The target is bacteriophage lambda head decoration protein D from Alphaproteobacteria, or possibly one domain of it. The binding site spans strands bearing aromatic and aliphatic side chains, along with neighboring loops and several charged residues.

Target sequence: MAIQYGLQMGRLRNTAPVDLPMAGDVHGRVRCFNEKVTLAAQPTSDIIEVARLPKGARVLYGLLASTVSLGSATLAVGIAGTPAKYRAAATFTAVDTPTLFGPAANIGEPLANEEIVILTPAAAALPASGTLRVLIFYTLD

Starting design, an 87-residue helical minibinder: SNPYAGLSPKEQPRQKEHQRLLEQALGYLGQINMLLNLFLADRSDMEAKRGIRRRLRRMSAVVDQIKDEDIAEMFRLFMNMVRSKIQ

The predicted pose of the binder on its target:
């Protein structure tokens, strides 16, 4: 049996790394941007555009995975002006290990404007080879 | 607005089915993530571990129906990571 409790739902959501819905389904019209980024020693001066979210979109969360360790490079996910909006800059060294990222406590706040989601490398250039995959899940009315 | 506007009649049922499968997979992913946090905080919590295993089986059945292999592969990598963590 599922261990979800009505009164405990808020506590579980607050202690989770990503604030996810408790129900067995995510209701609404879920869509997914799915990008593969070829790693090619992109320098820290680059940004990498991975999604275009329309005005009104409600970001649920994303998944980040790479076929190689990014080494000492850090990676933030966000937008111009707020490059860490969806993921704070952090290393990503696990191989083939999808890691959740996304807005923490306020899932589904509708975007006031269209957004171009970018990856921002820092601390070191990205590896010279491998594939970085980014999935962004969102709903749109 | 209708999210299916602009799709041909043949494409609308396929898009709705794809969205339904994504919703189900994300629901299981969310439930598994919460249970995993509970289990990792207390590895003696066998109810959480059993709940994770049950949902992994259900999620696998949903993911096997997802036609977009790139998306399906990401969900399978997630499930494999969870299996490794609860072992």
């Amino acid at each position: 049996m599922a261990i979800q409790y009505g009164l405990q739902m808020g506590r579980l959501r607050n202690t989770a790394p990503v604030d996810l819905p408790m129900a067995g389904d995510v209701h609404g019209r879920v869509r997914c941007f799915n990008e593969k980024v070829t790693l090619a020693a992109q320098p820290t001066s680059d940004i990498i555009e991975v999604a275009r979210l329309p005005k009104g979109a409600r970001v649920l969360y994303g998944l980040l995975a790479s076929t190689v360790s990014l080494g000492s490079a850090t990676l933030a996910v966000g937008i111009a002006g707020t490059p860490a909006k969806y993921r704070a800059a952090a290393t990503f060294t696990a191989v083939d290990t999808p890691t959740l990222f996304g807005p923490a406590a306020n899932i589904g706040e509708p975007l006031a404007n269209e957004e171009i989601v970018i990856l921002t490398p820092a601390a070191a250039a990205l590896p010279a080879s491998g594939t970085l995959r980014v999935l962004i899940f969102y709903t749109l009315d | 607005s209708n999210p299916y506007a602009g799709l041909s009649p043949k494409e609308q049922p396929r898009q709705k089915e794809h969205q339904r499968l994504l919703e189900q997979a994300l629901g299981y992913l969310g439930q598994i993530n919460m249970l995993l946090n509970l289990f990792l905080a207390d590895r003696s919590d066998m109810e959480a571990k059993r709940g994770i295993r049950r949902r992994l089986r259900r999620m696998s059945a949903v993911v096997d129906q997802i036609k977009d292999e790139d998306i399906a592969e990401m969900f399978r990598l997630f499930m494999n990571m969870v299996r490794s963590k609860i072992q």

Every structure and outcome here is a computational prediction, not an assay result.

At the start, the binder's first helix lies against target Arg29, Val30, Tyr61 and Leu100, while its third helix covers target Leu63, Pro98, Arg133 and Leu135. Each step compares a variant with the template, meaning the best design so far.

## Step 1: Leu77→Phe

Where does Leu77→Phe stand relative to the template?

Prediction: Behind it.

Binder Leu77, in the third helix, rests against target loop residues Asp96 and Pro98. An aromatic ring may fit poorly there, although the variant cannot be placed reliably enough to tell. Leucine stays.

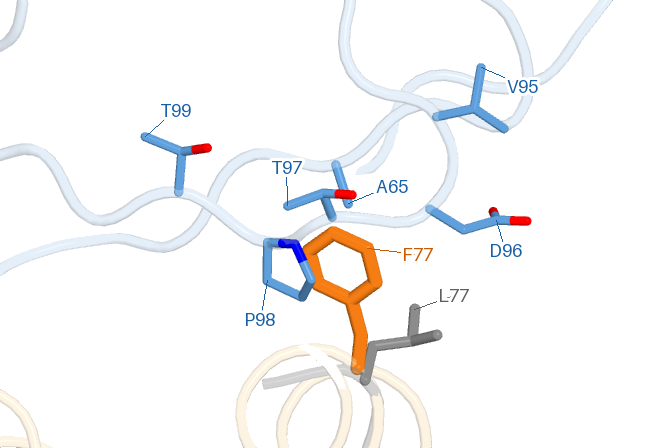
Leu77→Phe laid onto the template's pose near target Asp96 and Pro98, with the old side chain gray, the new one orange and target residues blue. Dashes in these pictures mark polar contacts in a single prediction; only those that persist from model to model count as bonds in the text.

## Step 2: Met74→Val

Is Met74→Val beneficial, detrimental or neutral?

Prediction: Neutral.

In the third helix, methionine reaches target Leu63, Ala65, Arg133 and Leu135. The shorter valine keeps the last two and adds Pro98. The binder also shifts and gains first-helix contacts, which may offset the lost reach. The template is unchanged.

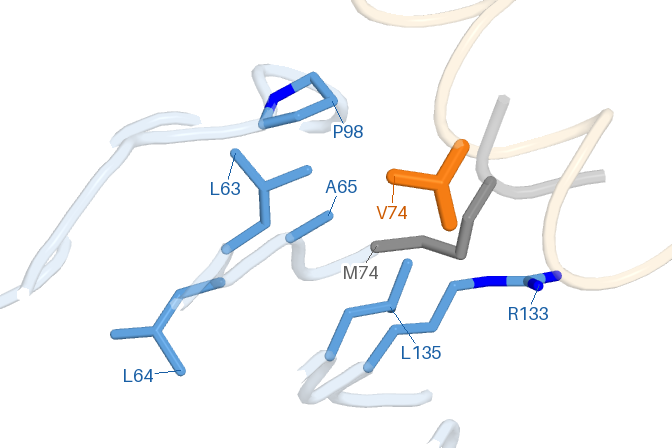
Met74→Val among target Leu63, Pro98, Arg133 and Leu135.

## Step 3: Gly27→Asn/Asp70→Tyr

If we introduce Gly27→Asn/Asp70→Tyr, does binding go down?

Prediction: No, it holds about steady.

Binder Asp70 forms a salt bridge with target Lys36 and a backbone hydrogen bond to target Arg133. Tyrosine instead lies against both and target Asn34, perhaps an even trade. Binder position 27 has no lasting contact either way. Neither substitution is kept.

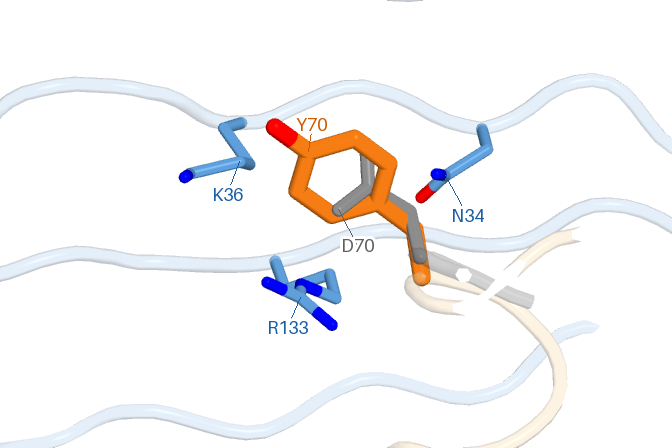
Asp70→Tyr beside target Asn34, Lys36 and Arg133.

## Step 4: Gln19→Glu/Arg55→Asn

What does Gln19→Glu/Arg55→Asn do to affinity?

Prediction: Raises it.

Binder Gln19, in the first helix, already touches target Arg29, and glutamate's negative charge adds a salt bridge. Position 55, in the binder's second helix, has no stable contact before or after. The pose also moves, and neither substitution can be credited alone. Both enter the template.

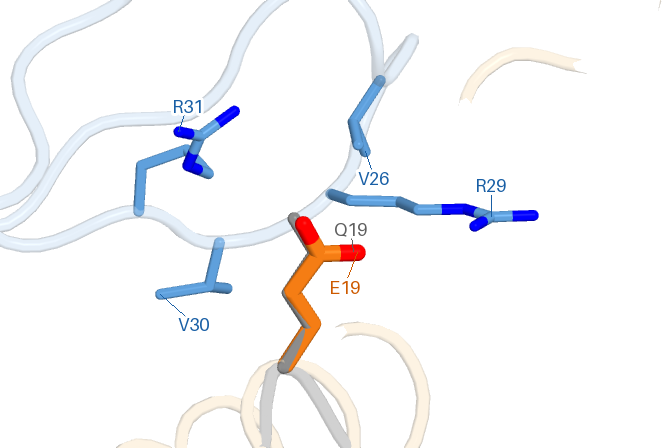
Gln19→Glu near target Arg29 and Arg31, with the old binder laid onto the new pose.

## Step 5: Asp70→Pro

How does Asp70→Pro compare with the template?

Prediction: Roughly level.

Proline gives up the salt bridge to target Lys36 and the hydrogen bond to target Arg133, only grazing that area. Binder Met34 gains contact with target Met22. As with tyrosine, the polar links appear dispensable, but aspartate stays.

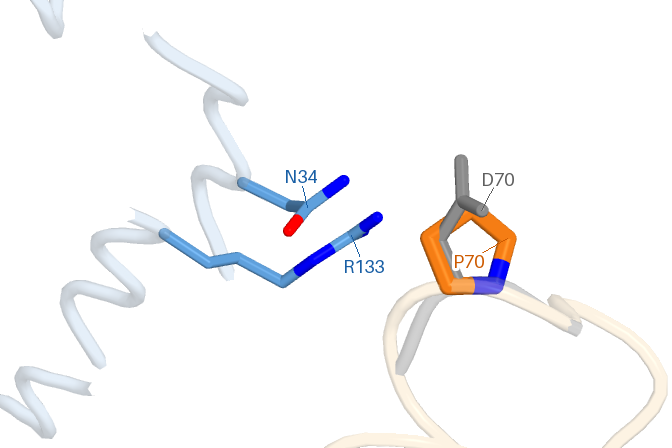
Asp70→Pro near target Asn34 and Arg133, with the old binder laid onto the new pose.

## Step 6: Leu26→Val

Which label fits Leu26→Val: beneficial, detrimental or neutral?

Prediction: Beneficial, by a wide margin.

Both side chains sit against target Tyr61 and Phe137. With valine the binder shifts, making a backbone hydrogen bond to that tyrosine and bringing its own Gln24 against target Leu20. A shorter hydrophobic group may let the first helix settle better onto the aromatic patch. Valine is carried forward.

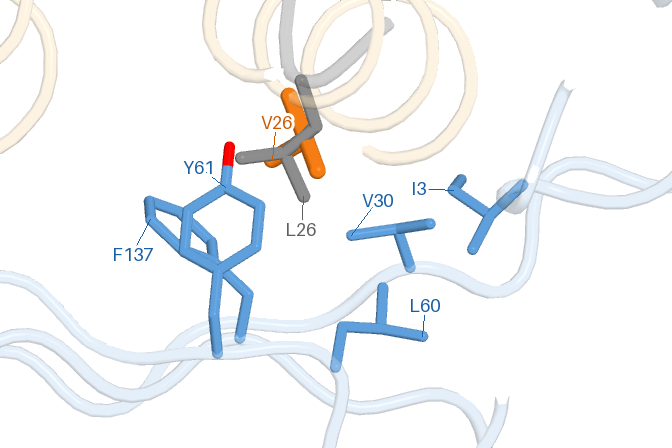
Leu26→Val near target Tyr61 and Phe137, with the old binder laid onto the new pose.

## Step 7: Leu29→Tyr/Ala48→Phe

Does binding fall with Leu29→Tyr/Ala48→Phe?

Prediction: Yes, sharply.

Binder Leu29 nestles among target Tyr61, Leu63 and Leu100, while binder Ala48 has no steady partner on the target. Tyrosine could crowd that patch, or phenylalanine could disturb the binder's fold. Without a trustworthy pose, the cause remains open. Both are dropped.

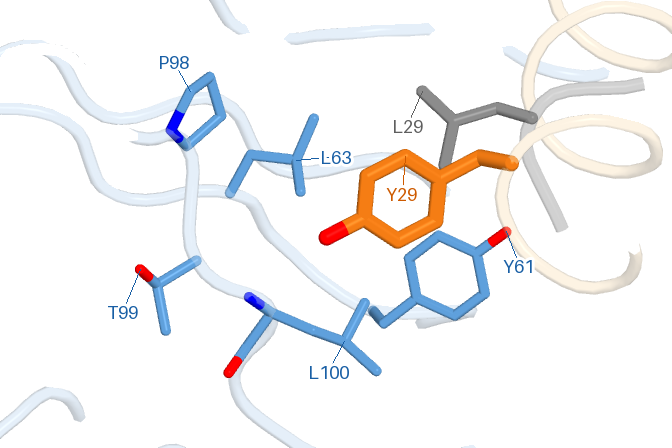
Leu29→Tyr among target Tyr61, Leu63 and Leu100.

## Step 8: Glu23→Ile

How does Glu23→Ile affect affinity?

Prediction: Reduces it.

Binder Glu23 touches the target's Met22, Val26 and Val30, and isoleucine retains only the last. Both neighboring binder residues also lose a contact. A branched hydrophobic side chain may sit awkwardly against this loop, and it is not kept.

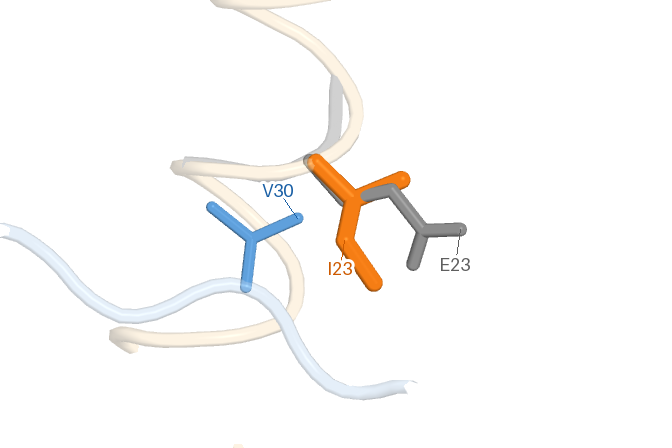
Glu23→Ile beside target Val30, with the old binder laid onto the new pose.

## Step 9: Gly51→Val/Leu77→Ile

Where does Gly51→Val/Leu77→Ile rank against the template?

Prediction: Far behind.

Isoleucine holds target Pro98 but loses Asp96, and binder Met74 slips off target Leu63. Leucine's shape may matter here. Binder position 51 makes no regular target contact, but valine there could affect the fold. Neither is retained.

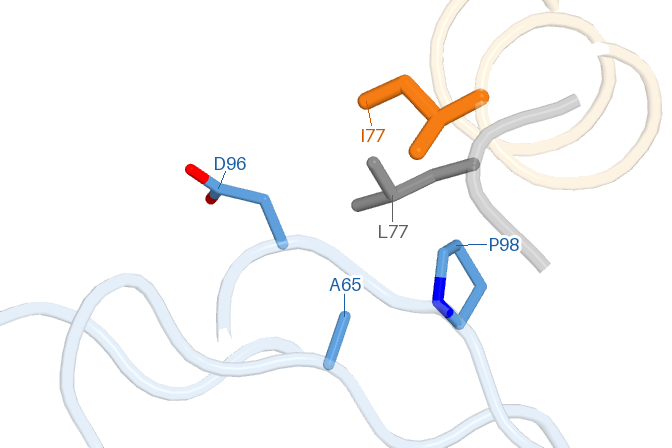
Leu77→Ile near target Ala65, Asp96 and Pro98.

## Step 10: Glu23→Met/Leu77→Gln

Is Glu23→Met/Leu77→Gln helpful, harmful or neutral?

Prediction: Harmful.

Methionine trades the target's Met22 and Val26 for Gly28 while keeping Val30. Glutamine loses target Asp96 and leaves a polar side chain against nonpolar target Pro98. Either change could be responsible, and the template stands.

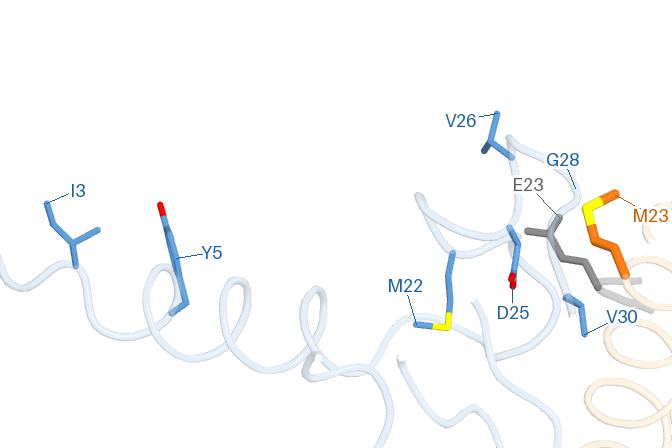
Glu23→Met near target Met22, Val26, Gly28 and Val30.

## Step 11: Tyr4→Phe/Gln31→Tyr

Would Tyr4→Phe/Gln31→Tyr weaken binding?

Prediction: No, it stays about the same.

Binder position 4, in a loop, has no persistent target contact with either ring. At binder position 31, tyrosine merely brushes target Gln4, where glutamine had no regular partner. Neither substitution is adopted.

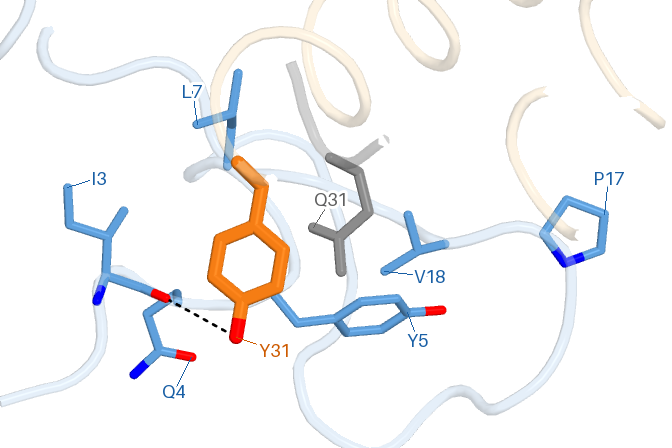
Gln31→Tyr near target Gln4, Pro17 and Val18.

## Step 12: Glu23→Tyr/Gly30→Leu

What happens to affinity with Glu23→Tyr/Gly30→Leu?

Prediction: It falls steeply.

Tyrosine spreads over target Met22, Gly28, Arg29 and Val30. Leucine presses on target Tyr61 and Leu100, where glycine only skimmed Tyr61. Meanwhile, binder Val26 loses both its packing and its hydrogen bond with target Tyr61, suggesting that the added bulk unseats the helix. The pair is discarded.

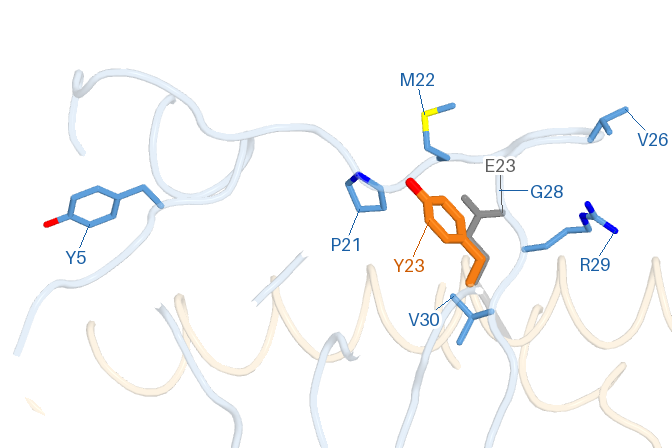
Glu23→Tyr beside target Met22, Gly28, Arg29 and Val30.

## Step 13: Glu19→Ile/Gln31→Trp

How does Glu19→Ile/Gln31→Trp fare against the template?

Prediction: It falls behind.

In the current template, binder Glu19 forms its salt bridge with target Arg31. Isoleucine loses that residue and touches only target Arg29. Tryptophan finds a new partner in target Met9, but the added packing apparently does not compensate. Neither is kept.

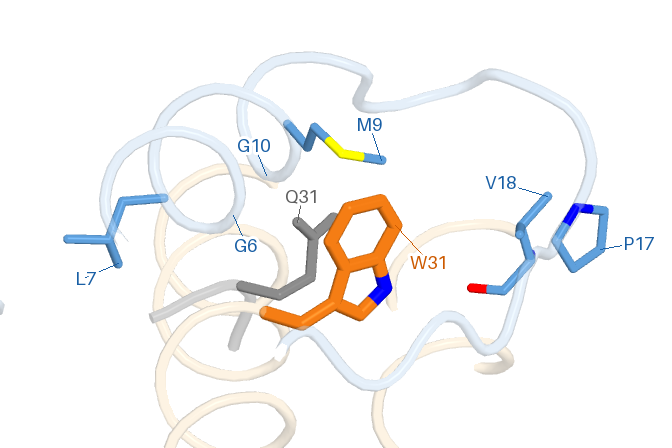
Gln31→Trp near target Met9, Pro17 and Val18.

## Step 14: Phe78→Trp

Does Phe78→Trp count as beneficial, detrimental or neutral?

Prediction: Beneficial.

Both rings lie against target Pro98, and proline is a good partner for an aromatic face. The broader tryptophan may help by repositioning the binder: its Gly27 gains a backbone hydrogen bond with target Ala23, and its Asn33 meets target Leu20. Tryptophan joins the template's third helix.

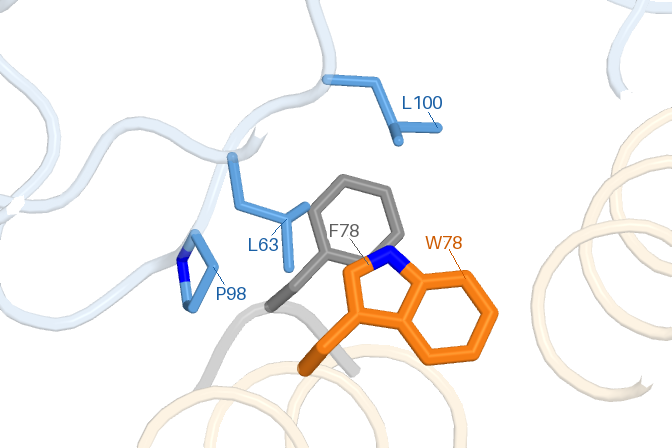
Phe78→Trp beside target Leu63, Pro98 and Leu100.

## Step 15: Leu22→Glu

If we introduce Leu22→Glu, does binding drop?

Prediction: Yes, by a lot.

Binder Leu22 leans on target Val30 and Arg31, whereas glutamate makes only glancing contact with target Cys32. The salt bridge from binder Glu19 also disappears. A charge is probably costly where nonpolar packing is needed, and leucine remains.

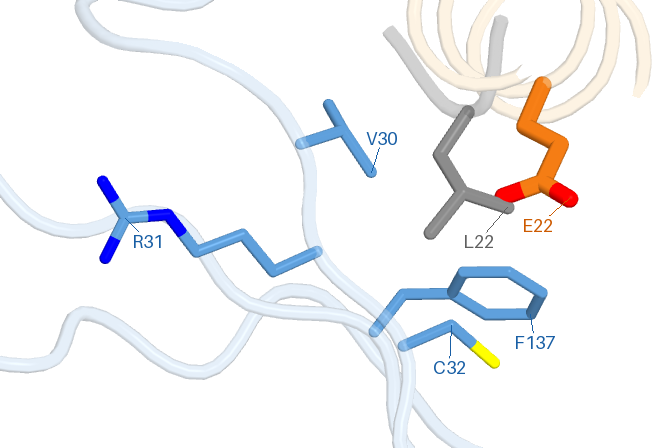
Leu22→Glu near target Val30, Arg31 and Cys32.

## Step 16: Asn37→Phe

What does Asn37→Phe do to affinity?

Prediction: Leaves it essentially alone.

Binder Asn37 grazes target Ala16, and phenylalanine settles against target Val18. This extra hydrophobic contact seems to add little, so the template keeps asparagine.

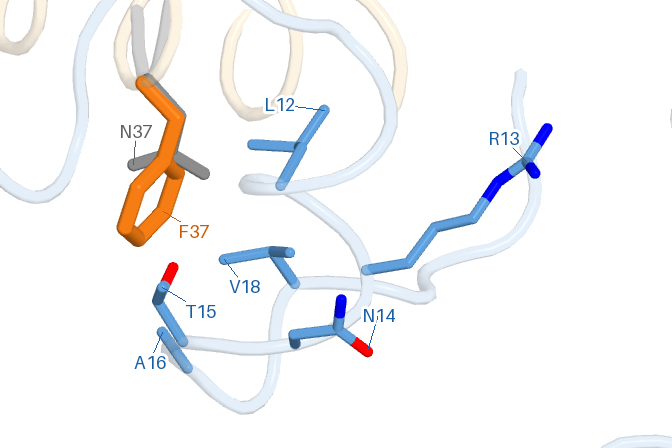
Asn37→Phe near target Ala16 and Val18.

## Step 17: Glu19→Gln/Glu23→Gly

Where does Glu19→Gln/Glu23→Gly stand relative to the template?

Prediction: Ahead of it.

The restored glutamine gives up the salt bridge but lies along target Arg29, Val30 and Arg31, with a backbone-to-backbone hydrogen bond to Val30. Glycine replaces packing on target Val26 and Val30 with light touches along that loop. Removing a side chain may let the helix approach more closely, though the two effects cannot be separated. Both are carried forward.

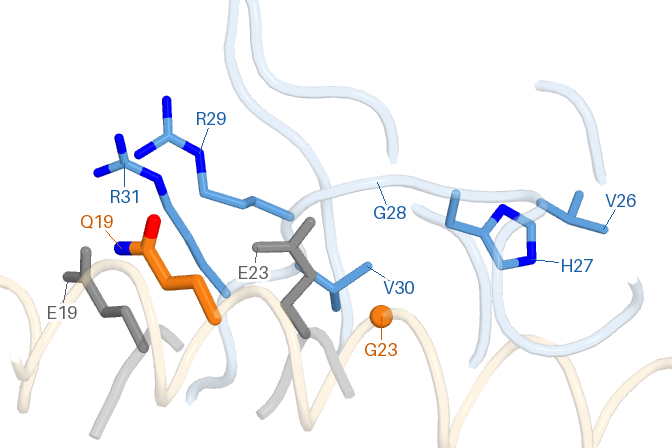
Glu19→Gln/Glu23→Gly beside target residues Val26 through Arg31.

## Step 18: Met74→Tyr/Met81→Arg

Is Met74→Tyr/Met81→Arg beneficial, detrimental or neutral?

Prediction: Strongly detrimental.

Binder Met74 fits among target Leu63, Ala65, Pro98, Arg133 and Leu135, while binder Met81 touches target Thr97. A rigid ring or a new charge may suit these spots poorly, but the variant has no dependable pose to show it. Both methionines stay.

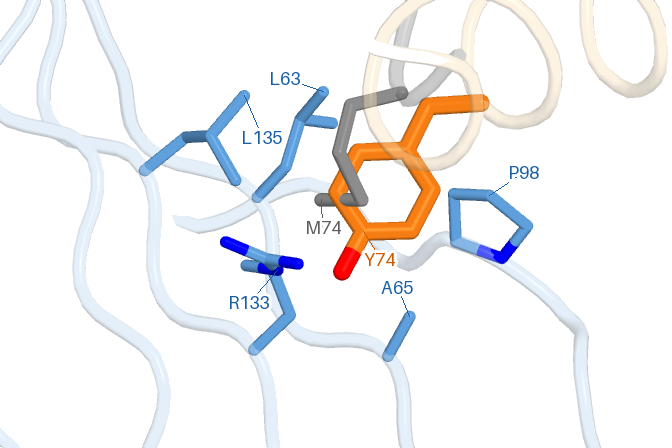
Met74→Tyr among target Leu63, Ala65, Pro98, Arg133 and Leu135.

## What this target wants

The best design is the template from step 17, predicted to bind far better than the start. It differs from the start by Glu23→Gly/Leu26→Val/Arg55→Asn/Phe78→Trp.

Final sequence: SNPYAGLSPKEQPRQKEHQRLLGQAVGYLGQINMLLNLFLADRSDMEAKRGIRRNLRRMSAVVDQIKDEDIAEMFRLWMNMVRSKIQ

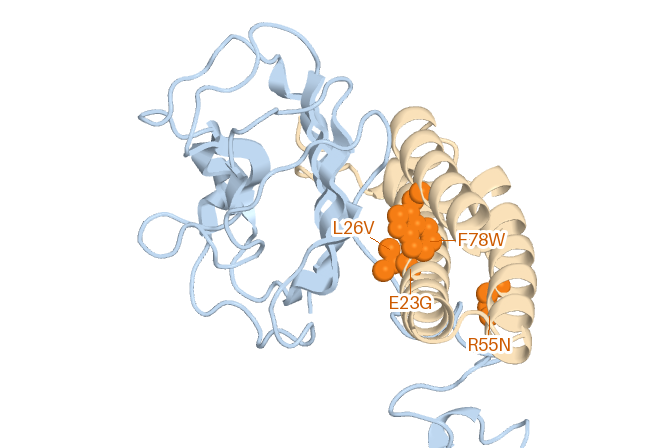
The final complex, with the target pale blue, the binder pale orange and side chains that differ from the start as orange spheres.

The predictions favor hydrophobic side chains of the proper size on two binder helices. On the first, that means compact valine at 26 against target Tyr61 and Phe137, leucine at 22 against target Val30, and leucine at 29 against target Tyr61 and Leu100. On the third, they favor leucine at 77 and tryptophan at 78 over target Pro98, with methionine at 74, where valine is also tolerated.

Polar contacts surround this modelled core. Binder Gln19, paired with Gly23, follows the target loop around Val30, and binder Arg54, Asn55 and Arg58 engage target Asp19. Binder position 70 is permissive despite its salt bridge.

The predictions argue against a negative charge at binder position 22, bulky hydrophobic residues at 23 and replacing leucine at 77. Larger side chains at 29, 30 and 74, and arginine at 81, also look risky, though each appears only alongside another substitution.